Researcher: The target is ribosomal protein S18 acetylase RimI, from Cryptosporangium.

Target sequence: MSGIDGVAAVRPAADEELAGLAEVEKASEAPFAEAGMVLPAEYMSADALRKCAIVLVAPGPTGTPVGFAAVDVVDGAAHLSQLSVDAAYARQGIGRGLLAAVIGWARRGGLPAVTLTTFRDVPWNAPFYRRYGFVDLDEADLTPGLREARAHEIADGLDEIAPRLAMRRPLRAS

Starting minibinder sequence: MKYIDDENVSKDELGDAAFKLFLDLEDKYPDKADELEKIYMQGGINATKEEIREAYRKYIKVVEQ

The two are predicted to dock like this:
């Protein structure tokens, strides 16, 4: 076994962990507040998380999650509905670890792509995903489920906070 | 990647390099990508700088040939 053996891995959330992930989502918002952005105080409920295709968690030093990714299947692709890391644990690679697990899960599931929606100009949003092979989708490129997701975000006033977009990373068949 | 051996490279810089390697492996060597995912991508805070460097050295050889 390598020297990494026994280190807590990104894993599927236990059912009893789902309710606590709202606190992780809330704790992830500090950098937005520091940038002067006021986000809606609405977080994914345990019931919403239970309906996801998968919820992945990053355990912290105590075993309690300090990050999570919630993934749905939208238009046949893996849609990353939420990726949140507690700001106290930022810049330690946890977001990359969660994203790698999502990409791996989607490939092993035979899904053709990972998609998401995010803020276009926030450094830990679209620029982060662009660095790792996600491309911006124009209006003409939106699949029906992505178009619905964007419409809901616009109706909820998210685009009035800062510009948003959808993004896609294709996954290659082996 | 010669900068990964630099004693002053940050853990974040190593992590960025390792993730890009993971993406390259995903395209051509999915079994190796799965191995690297387990070693490097375990939440980040539990992997030391040296563990990331070791994983990178192991898997970059797969891509370079």
């Amino acid at each position: 076994m390598s020297g990494i053996d026994g280190v807590a891995a990104v894993r599927p959330a236990a059912d009893e962990e789902l309710a606590g992930l709202a606190e992780v989502e809330k704790a992830s918002e500090a950098p937005f507040a520091e940038a002067g952005m006021v986000l809606p105080a609405e977080y994914m409920s345990a019931d919403a998380l239970r309906k996801c295709a998968i919820v992945l968690v990053a355990p912290g030093p105590t075993g309690t999650p300090v990050g999570f990714a919630a993934v749905d299947v939208v238009d046949g692709a893996a849609h990353l509905s939420q990726l949140s890391v507690d700001a106290a644990y930022a810049r330690q690679g946890i977001g990359r670890g969660l994203l790698a697990a999502v990409i791996g899960w989607a490939r092993r599931g035979g899904l053709p792509a990972v998609t998401l929606t995010t803020f276009r100009d926030v450094p830990w949003n679209a620029p982060f995903y662009r660095r790792y092979g996600f491309v911006d989708l124009d209006e003409a490129d939106l699949t029906p489920g992505l178009r619905e997701a964007r419409a809901h975000e616009i109706a909820d006033g998210l685009d009035e906070i800062a510009p948003r977009l959808a993004m896609r990373r294709p996954l290659r068949a082996s | 990647m010669k900068y990964i051996d630099d004693e002053n490279v940050s853990k974040d810089e190593l992590g960025d390099a390792a993730f890009k390697l993971f993406l390259d492996l995903e395209d051509k060597y999915p079994d190796k990508a799965d191995e690297l995912e387990k070693i490097y991508m375990q939440g980040g805070i539990n992997a030391t700088k040296e563990e990331i460097r070791e994983a990178y050295r192991k898997y970059i050889k797969v891509v370079e040939q």

Modeller: Every structure and outcome here is a computed prediction, with nothing measured in a lab.

Researcher: The first round changes F to E at position 19, in the binder's first helix. How does it fare?

Modeller: It scores far below the start, which remains the working design. F19 nestles against the target's R96, L99, A100 and Y132, whereas the variant cannot be placed reliably. A largely nonpolar patch probably tolerates a charge poorly in place of an aromatic ring.

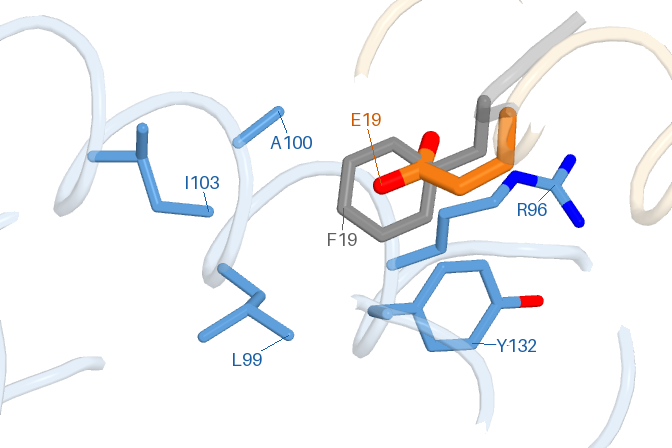
F to E at position 19, with the old side chain gray, the new one orange, and target residues R96, L99, A100, I103 and Y132 blue. Throughout, dashed lines are the polar contacts of just the one model drawn; some don't hold up in repeat predictions, and the text doesn't count them.

Researcher: What about P to D at position 30, E to W at 37 and Y to L at 56?

Modeller: They come out about level and are not kept. In the second helix, D30 forms salt bridges with target R107 and R172, while W37 trades a bridge to target R108 for packing against it and G104. Position 56 has no lasting contact. The binder shifts and loses its F22 packing, so gains and losses may cancel.

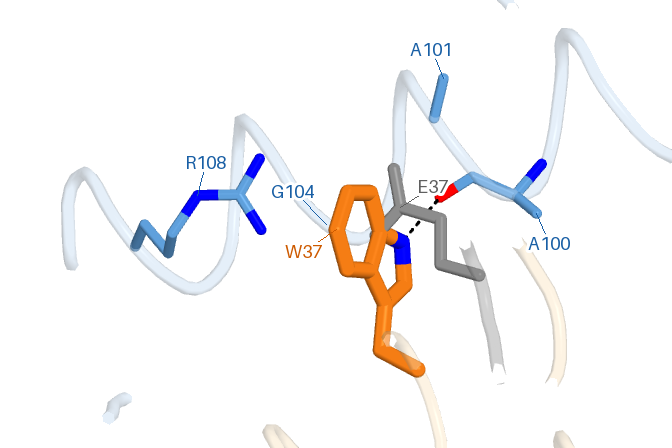
E to W at position 37, beside target A100, A101, G104 and R108.

Researcher: And L to I at position 23, in the first helix?

Modeller: That falls behind in the prediction, so leucine stays. Both side chains rest against target Y132 and R169. Binder K20 loses its contact with Y132, though F19 gains target I103. Isoleucine branches nearer the backbone, which may suit this helix less well.

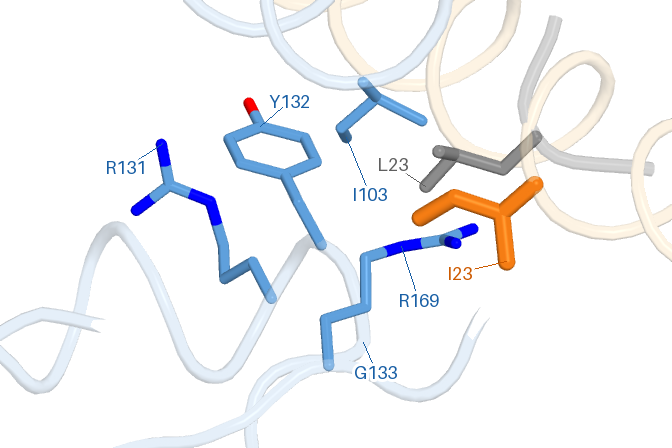
L to I at position 23, near target I103, Y132 and R169.

Researcher: Next come G to E at position 15, F to G at 19 and N to D at 46.

Modeller: The variant scores far below the working design and is dropped. No dependable arrangement emerges. Beforehand, G15 grazes target R96 and the loop residue N46 leans on target V7. Losing the F19 ring is a plausible cause, given the first round, but the other changes could contribute.

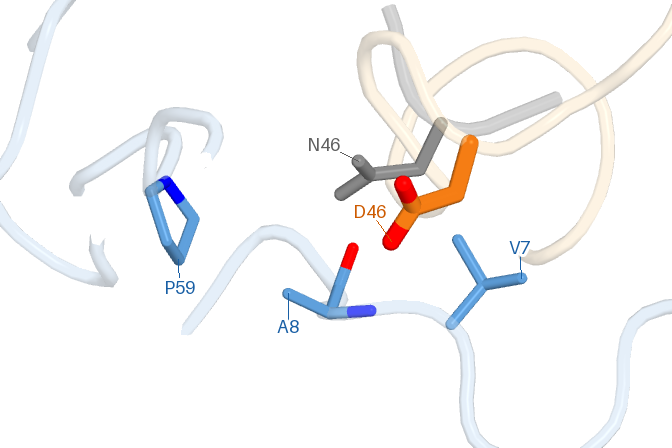
N to D at position 46, with the variant overlaid on the earlier pose near target V7, A8 and P59.

Researcher: What does E to F at position 37 do alone?

Modeller: It comes out behind, and glutamate stays. The ring covers target A100, A101 and G104 but gives up the salt bridge to R108. As the binder shifts, its D34 also loses that arginine. Extra nonpolar contact apparently fails to make up for the lost charge pairing.

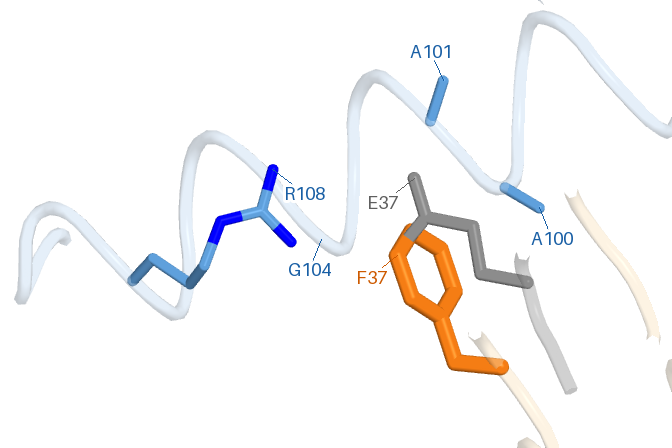
E to F at position 37, with target A100, A101, G104 and R108.

Researcher: How about M to V at position 41, in the second helix?

Modeller: Valine scores below methionine and is not adopted. Packing moves from target A100 to V10 and A101, while binder D27 loses its bridge to target R172 and N46 leaves target V7. A short, branched side chain may fill this space less well.

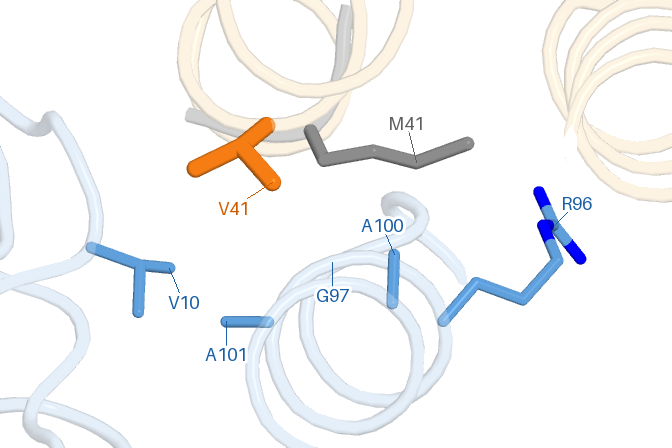
M to V at position 41, among target V10, G97, A100 and A101.

Researcher: Next door, what happens with Y to E at position 40?

Modeller: It comes out ahead and becomes the working design. Tyrosine's hydrogen bond to target R96 gives way to glutamate lying against A100. The binder repositions, with its D27 switching from target R172 to R169 and its P30 settling against R172. The gain may come from that rearrangement, since E40 itself shows no salt bridge.

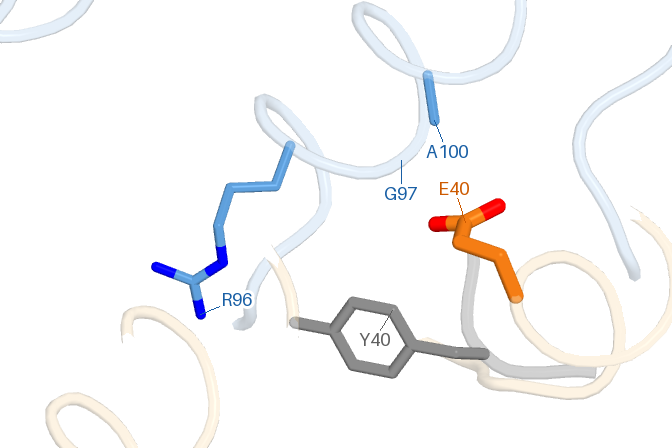
Y to E at position 40, beside target R96, G97 and A100.

Researcher: And D to N at position 31?

Modeller: The prediction is essentially unchanged, so aspartate stays. This second-helix residue has no persistent target contact, and asparagine only brushes target S174. Its charge seems to matter little.

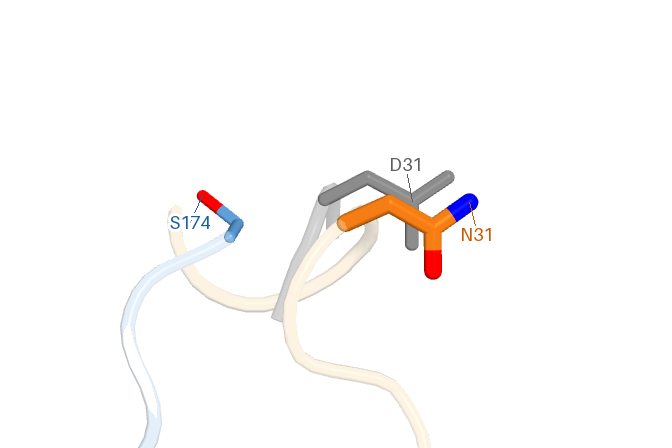
D to N at position 31, near target S174.

Researcher: What of K to M at position 20, E to Q at 26 and M to F at 41?

Modeller: Together they score about even with the working design and are set aside. M20 lies against target Y132 as lysine does, and Q26 loses the salt bridge to target R107. F41 finds no stable partner in the shifted pose. New packing by binder L23 and I45 may offset the losses.

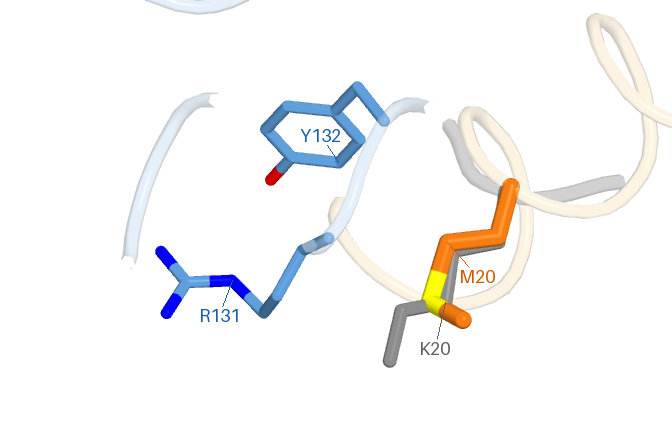
K to M at position 20, with target R131 and Y132.

Researcher: Now take D to E at position 12, E to Q at 26 and E to Y at 40.

Modeller: That set lands behind and is discarded. In the first helix, E12 keeps the salt bridge to target R96, while Q26 replaces the bridge to R107 with a hydrogen bond. Y40 again hydrogen-bonds to R96. The binder moves, losing its D27 bridge to target R169 and its P30 contact with R172. No single change can be blamed.

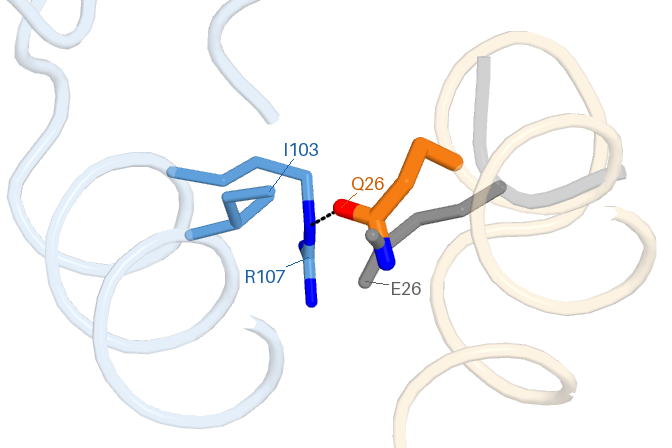
E to Q at position 26, beside target I103 and R107.

Researcher: Suppose E to Q at position 26 and E to Y at 40 come with K to E at 61 instead.

Modeller: This combination scores above the working design and replaces it. Q26 only skims target I103 and R107, and Y40 rests on A100. In the binder's loop, N46 gains a backbone hydrogen bond with target Q92, and I45 moves from target I94 to G97. E61, in the third helix, makes no sustained contact, so the contacts do not clearly explain why this round differs from the previous one.

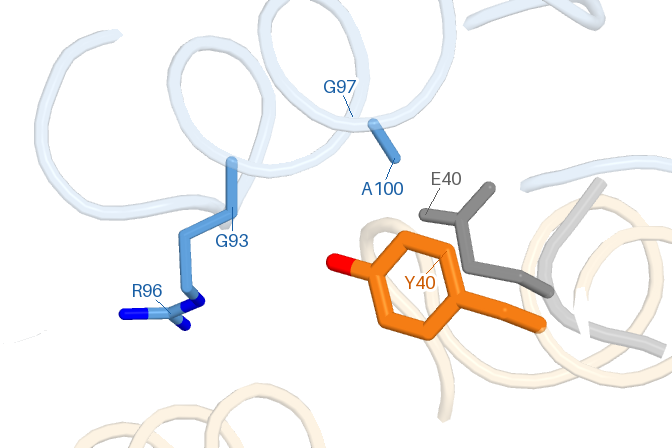
E to Y at position 40, with target G93, R96, G97 and A100.

Researcher: What follows from D to E at position 12, M to F at 41 and A to P at 47?

Modeller: The design comes out ahead, and all three carry forward. E12 still pairs with target R96. Where M41 meets target V10 and A101, F41 spreads over A9, V10, G97 and A100, and neighbouring Y40 gains a hydrogen bond to the backbone of target G97. A broad ring may suit these small residues. P47 has no steady partner but could stiffen the loop. This round cannot separate their effects.

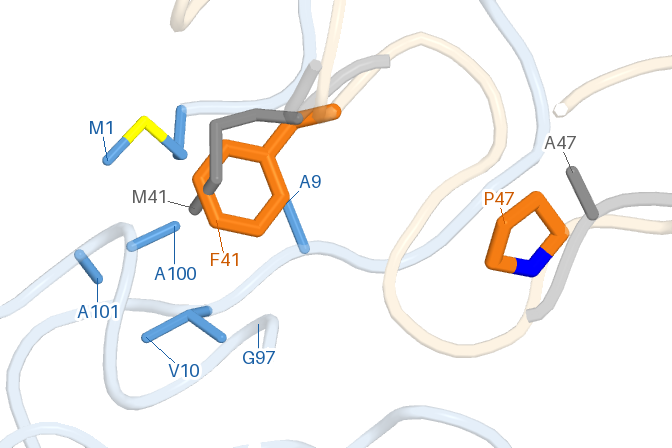
M to F at position 41 and A to P at 47, with target A9, V10, G97 and A100.

Researcher: In that loop, how does I to F at position 45 do?

Modeller: It falls far behind, so isoleucine stays. I45 tucks against target A9, V10, A58 and I94, with a backbone hydrogen bond to A8. Phenylalanine reaches just V7 and I94 and loses that bond. The ring is probably the wrong shape to let the backbones meet.

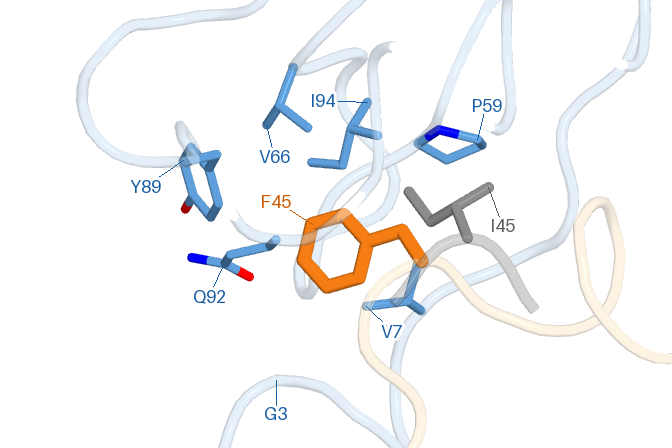
I to F at position 45, near target V7, P59, Q92 and I94.

Researcher: Consider V to D at position 9, D to E at 16 and E to D at 37.

Modeller: They score below the working design and are not kept. Binder position 9 stays out of the interface. E16 adds a salt bridge to target R96 while keeping R131 and Y132, and D37 pairs with target R107 as well as R108. However, binder E12 loses R96 and F19 loses target L99. E16 may compete with E12 for the same arginine, though the changes are not isolated.

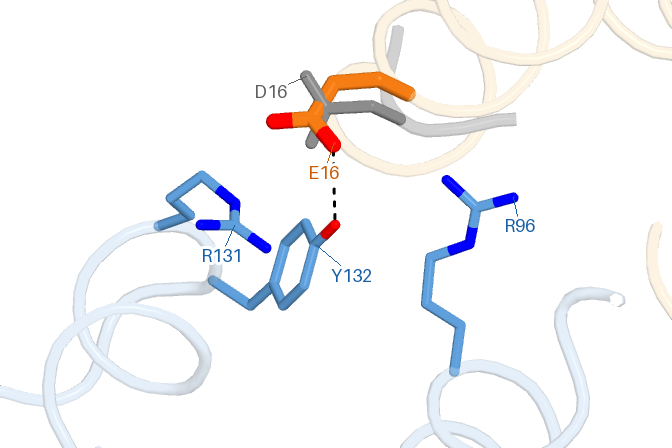
D to E at position 16, with target R96, R131 and Y132.

Researcher: And A to D at position 33, E to Q at 37 and I to K at 45?

Modeller: The prediction puts them far behind, and the working design stands. In a shifted pose, D33 takes up a bridge to target R108 as Q37 gives one up. K45 lies against target Q92, abandoning isoleucine's nonpolar contacts and backbone hydrogen bond. That loss likely matters, as with phenylalanine there, although the other changes may share the blame.

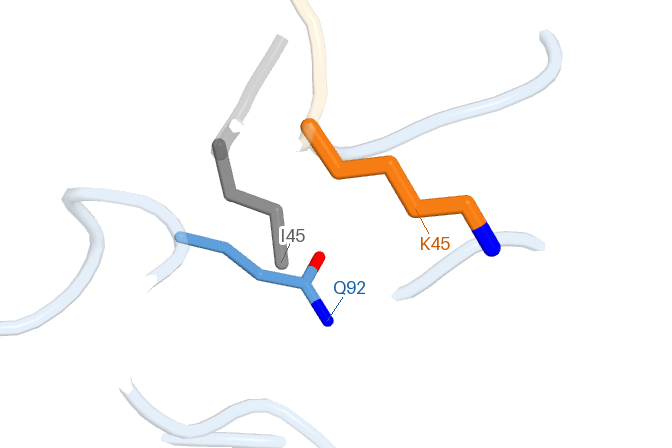
I to K at position 45 beside target Q92, with the old binder overlaid on the new pose.

Researcher: What about P to I at position 30?

Modeller: It scores roughly level, and proline is retained. Either residue sits against target R172, A173 and S174, while target R107 swaps binder D27 for D34 and E37. The target's tail seems undemanding about side-chain shape here.

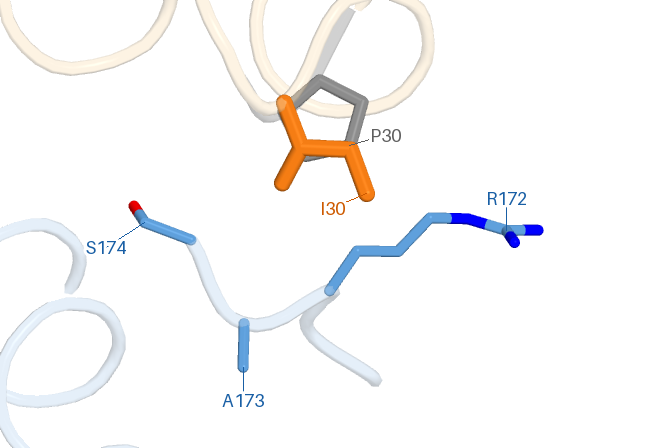
P to I at position 30, against target R172, A173 and S174.

Researcher: How does E to D at position 12 turn out?

Modeller: It scores far below the working design, so glutamate stays. Both acids bridge to target R96, but distant contacts disappear: binder D27 with target R107, P30 with R172, and D34's packing against R108. Glutamate's extra carbon may let it reach R96 without disturbing the rest. That preference could depend on context, since E12 also appears in an earlier combination that falls behind.

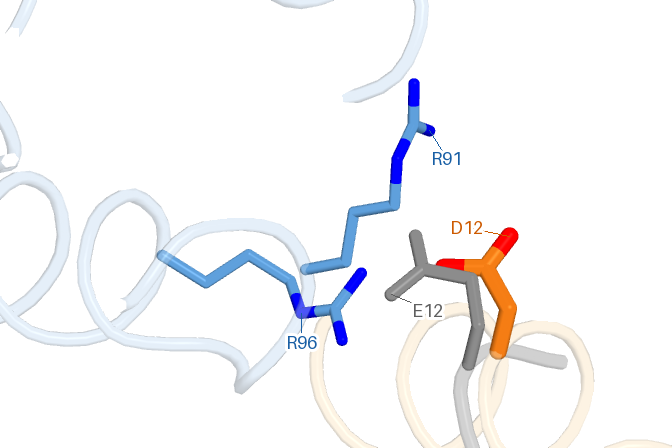
E to D at position 12, near target R91 and R96.

Researcher: Which design is best overall?

Modeller: The one from round twelve, which scores far above the start and has a confidently predicted interface. It carries D to E at position 12, E to Q at 26, M to F at 41, A to P at 47 and K to E at 61.

Its sequence: MKYIDDENVSKEELGDAAFKLFLDLQDKYPDKADELEKIYFQGGINPTKEEIREAYRKYIEVVEQ

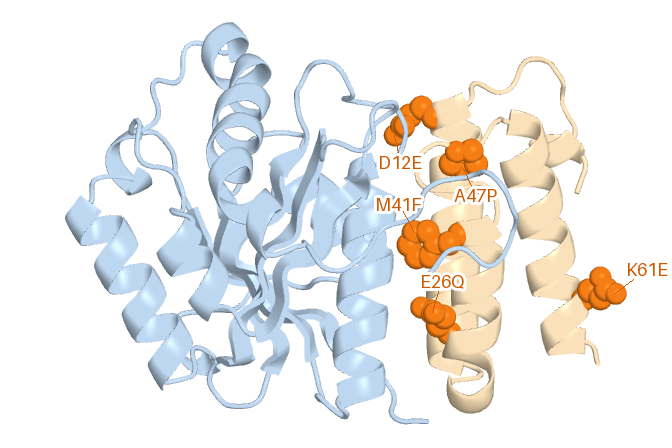
The whole final complex, with the target pale blue, the binder pale orange and side chains that differ from the start as orange spheres.

Researcher: So what does this target want from a binder?

Modeller: The predictions favor nonpolar anchors flanked by acids. Binder F19 supplies an aromatic ring for the patch around target L99, A100 and Y132. I45 supplies a branched aliphatic side chain for target A9, V10, A58 and I94, with its backbone bonded to A8. Y40 and F41 cover the surface around target G97 and A100, though neither ring is shown to help alone, and glutamate comes out ahead at 40 in the starting background.

Around these, the favored design pairs its acids with target arginines: E12 with R96, D16 with R131, D27 with R107 and R169, and D34 and E37 with R108. Length appears to matter as well as charge, with glutamate strongly preferred at 12 in this design. Binder positions 30 and 31 look tolerant.

The predictions argue against removing the ring at 19, putting phenylalanine or lysine at 45, using isoleucine at 23 or valine at 41, and trading the acid at 37 for phenylalanine.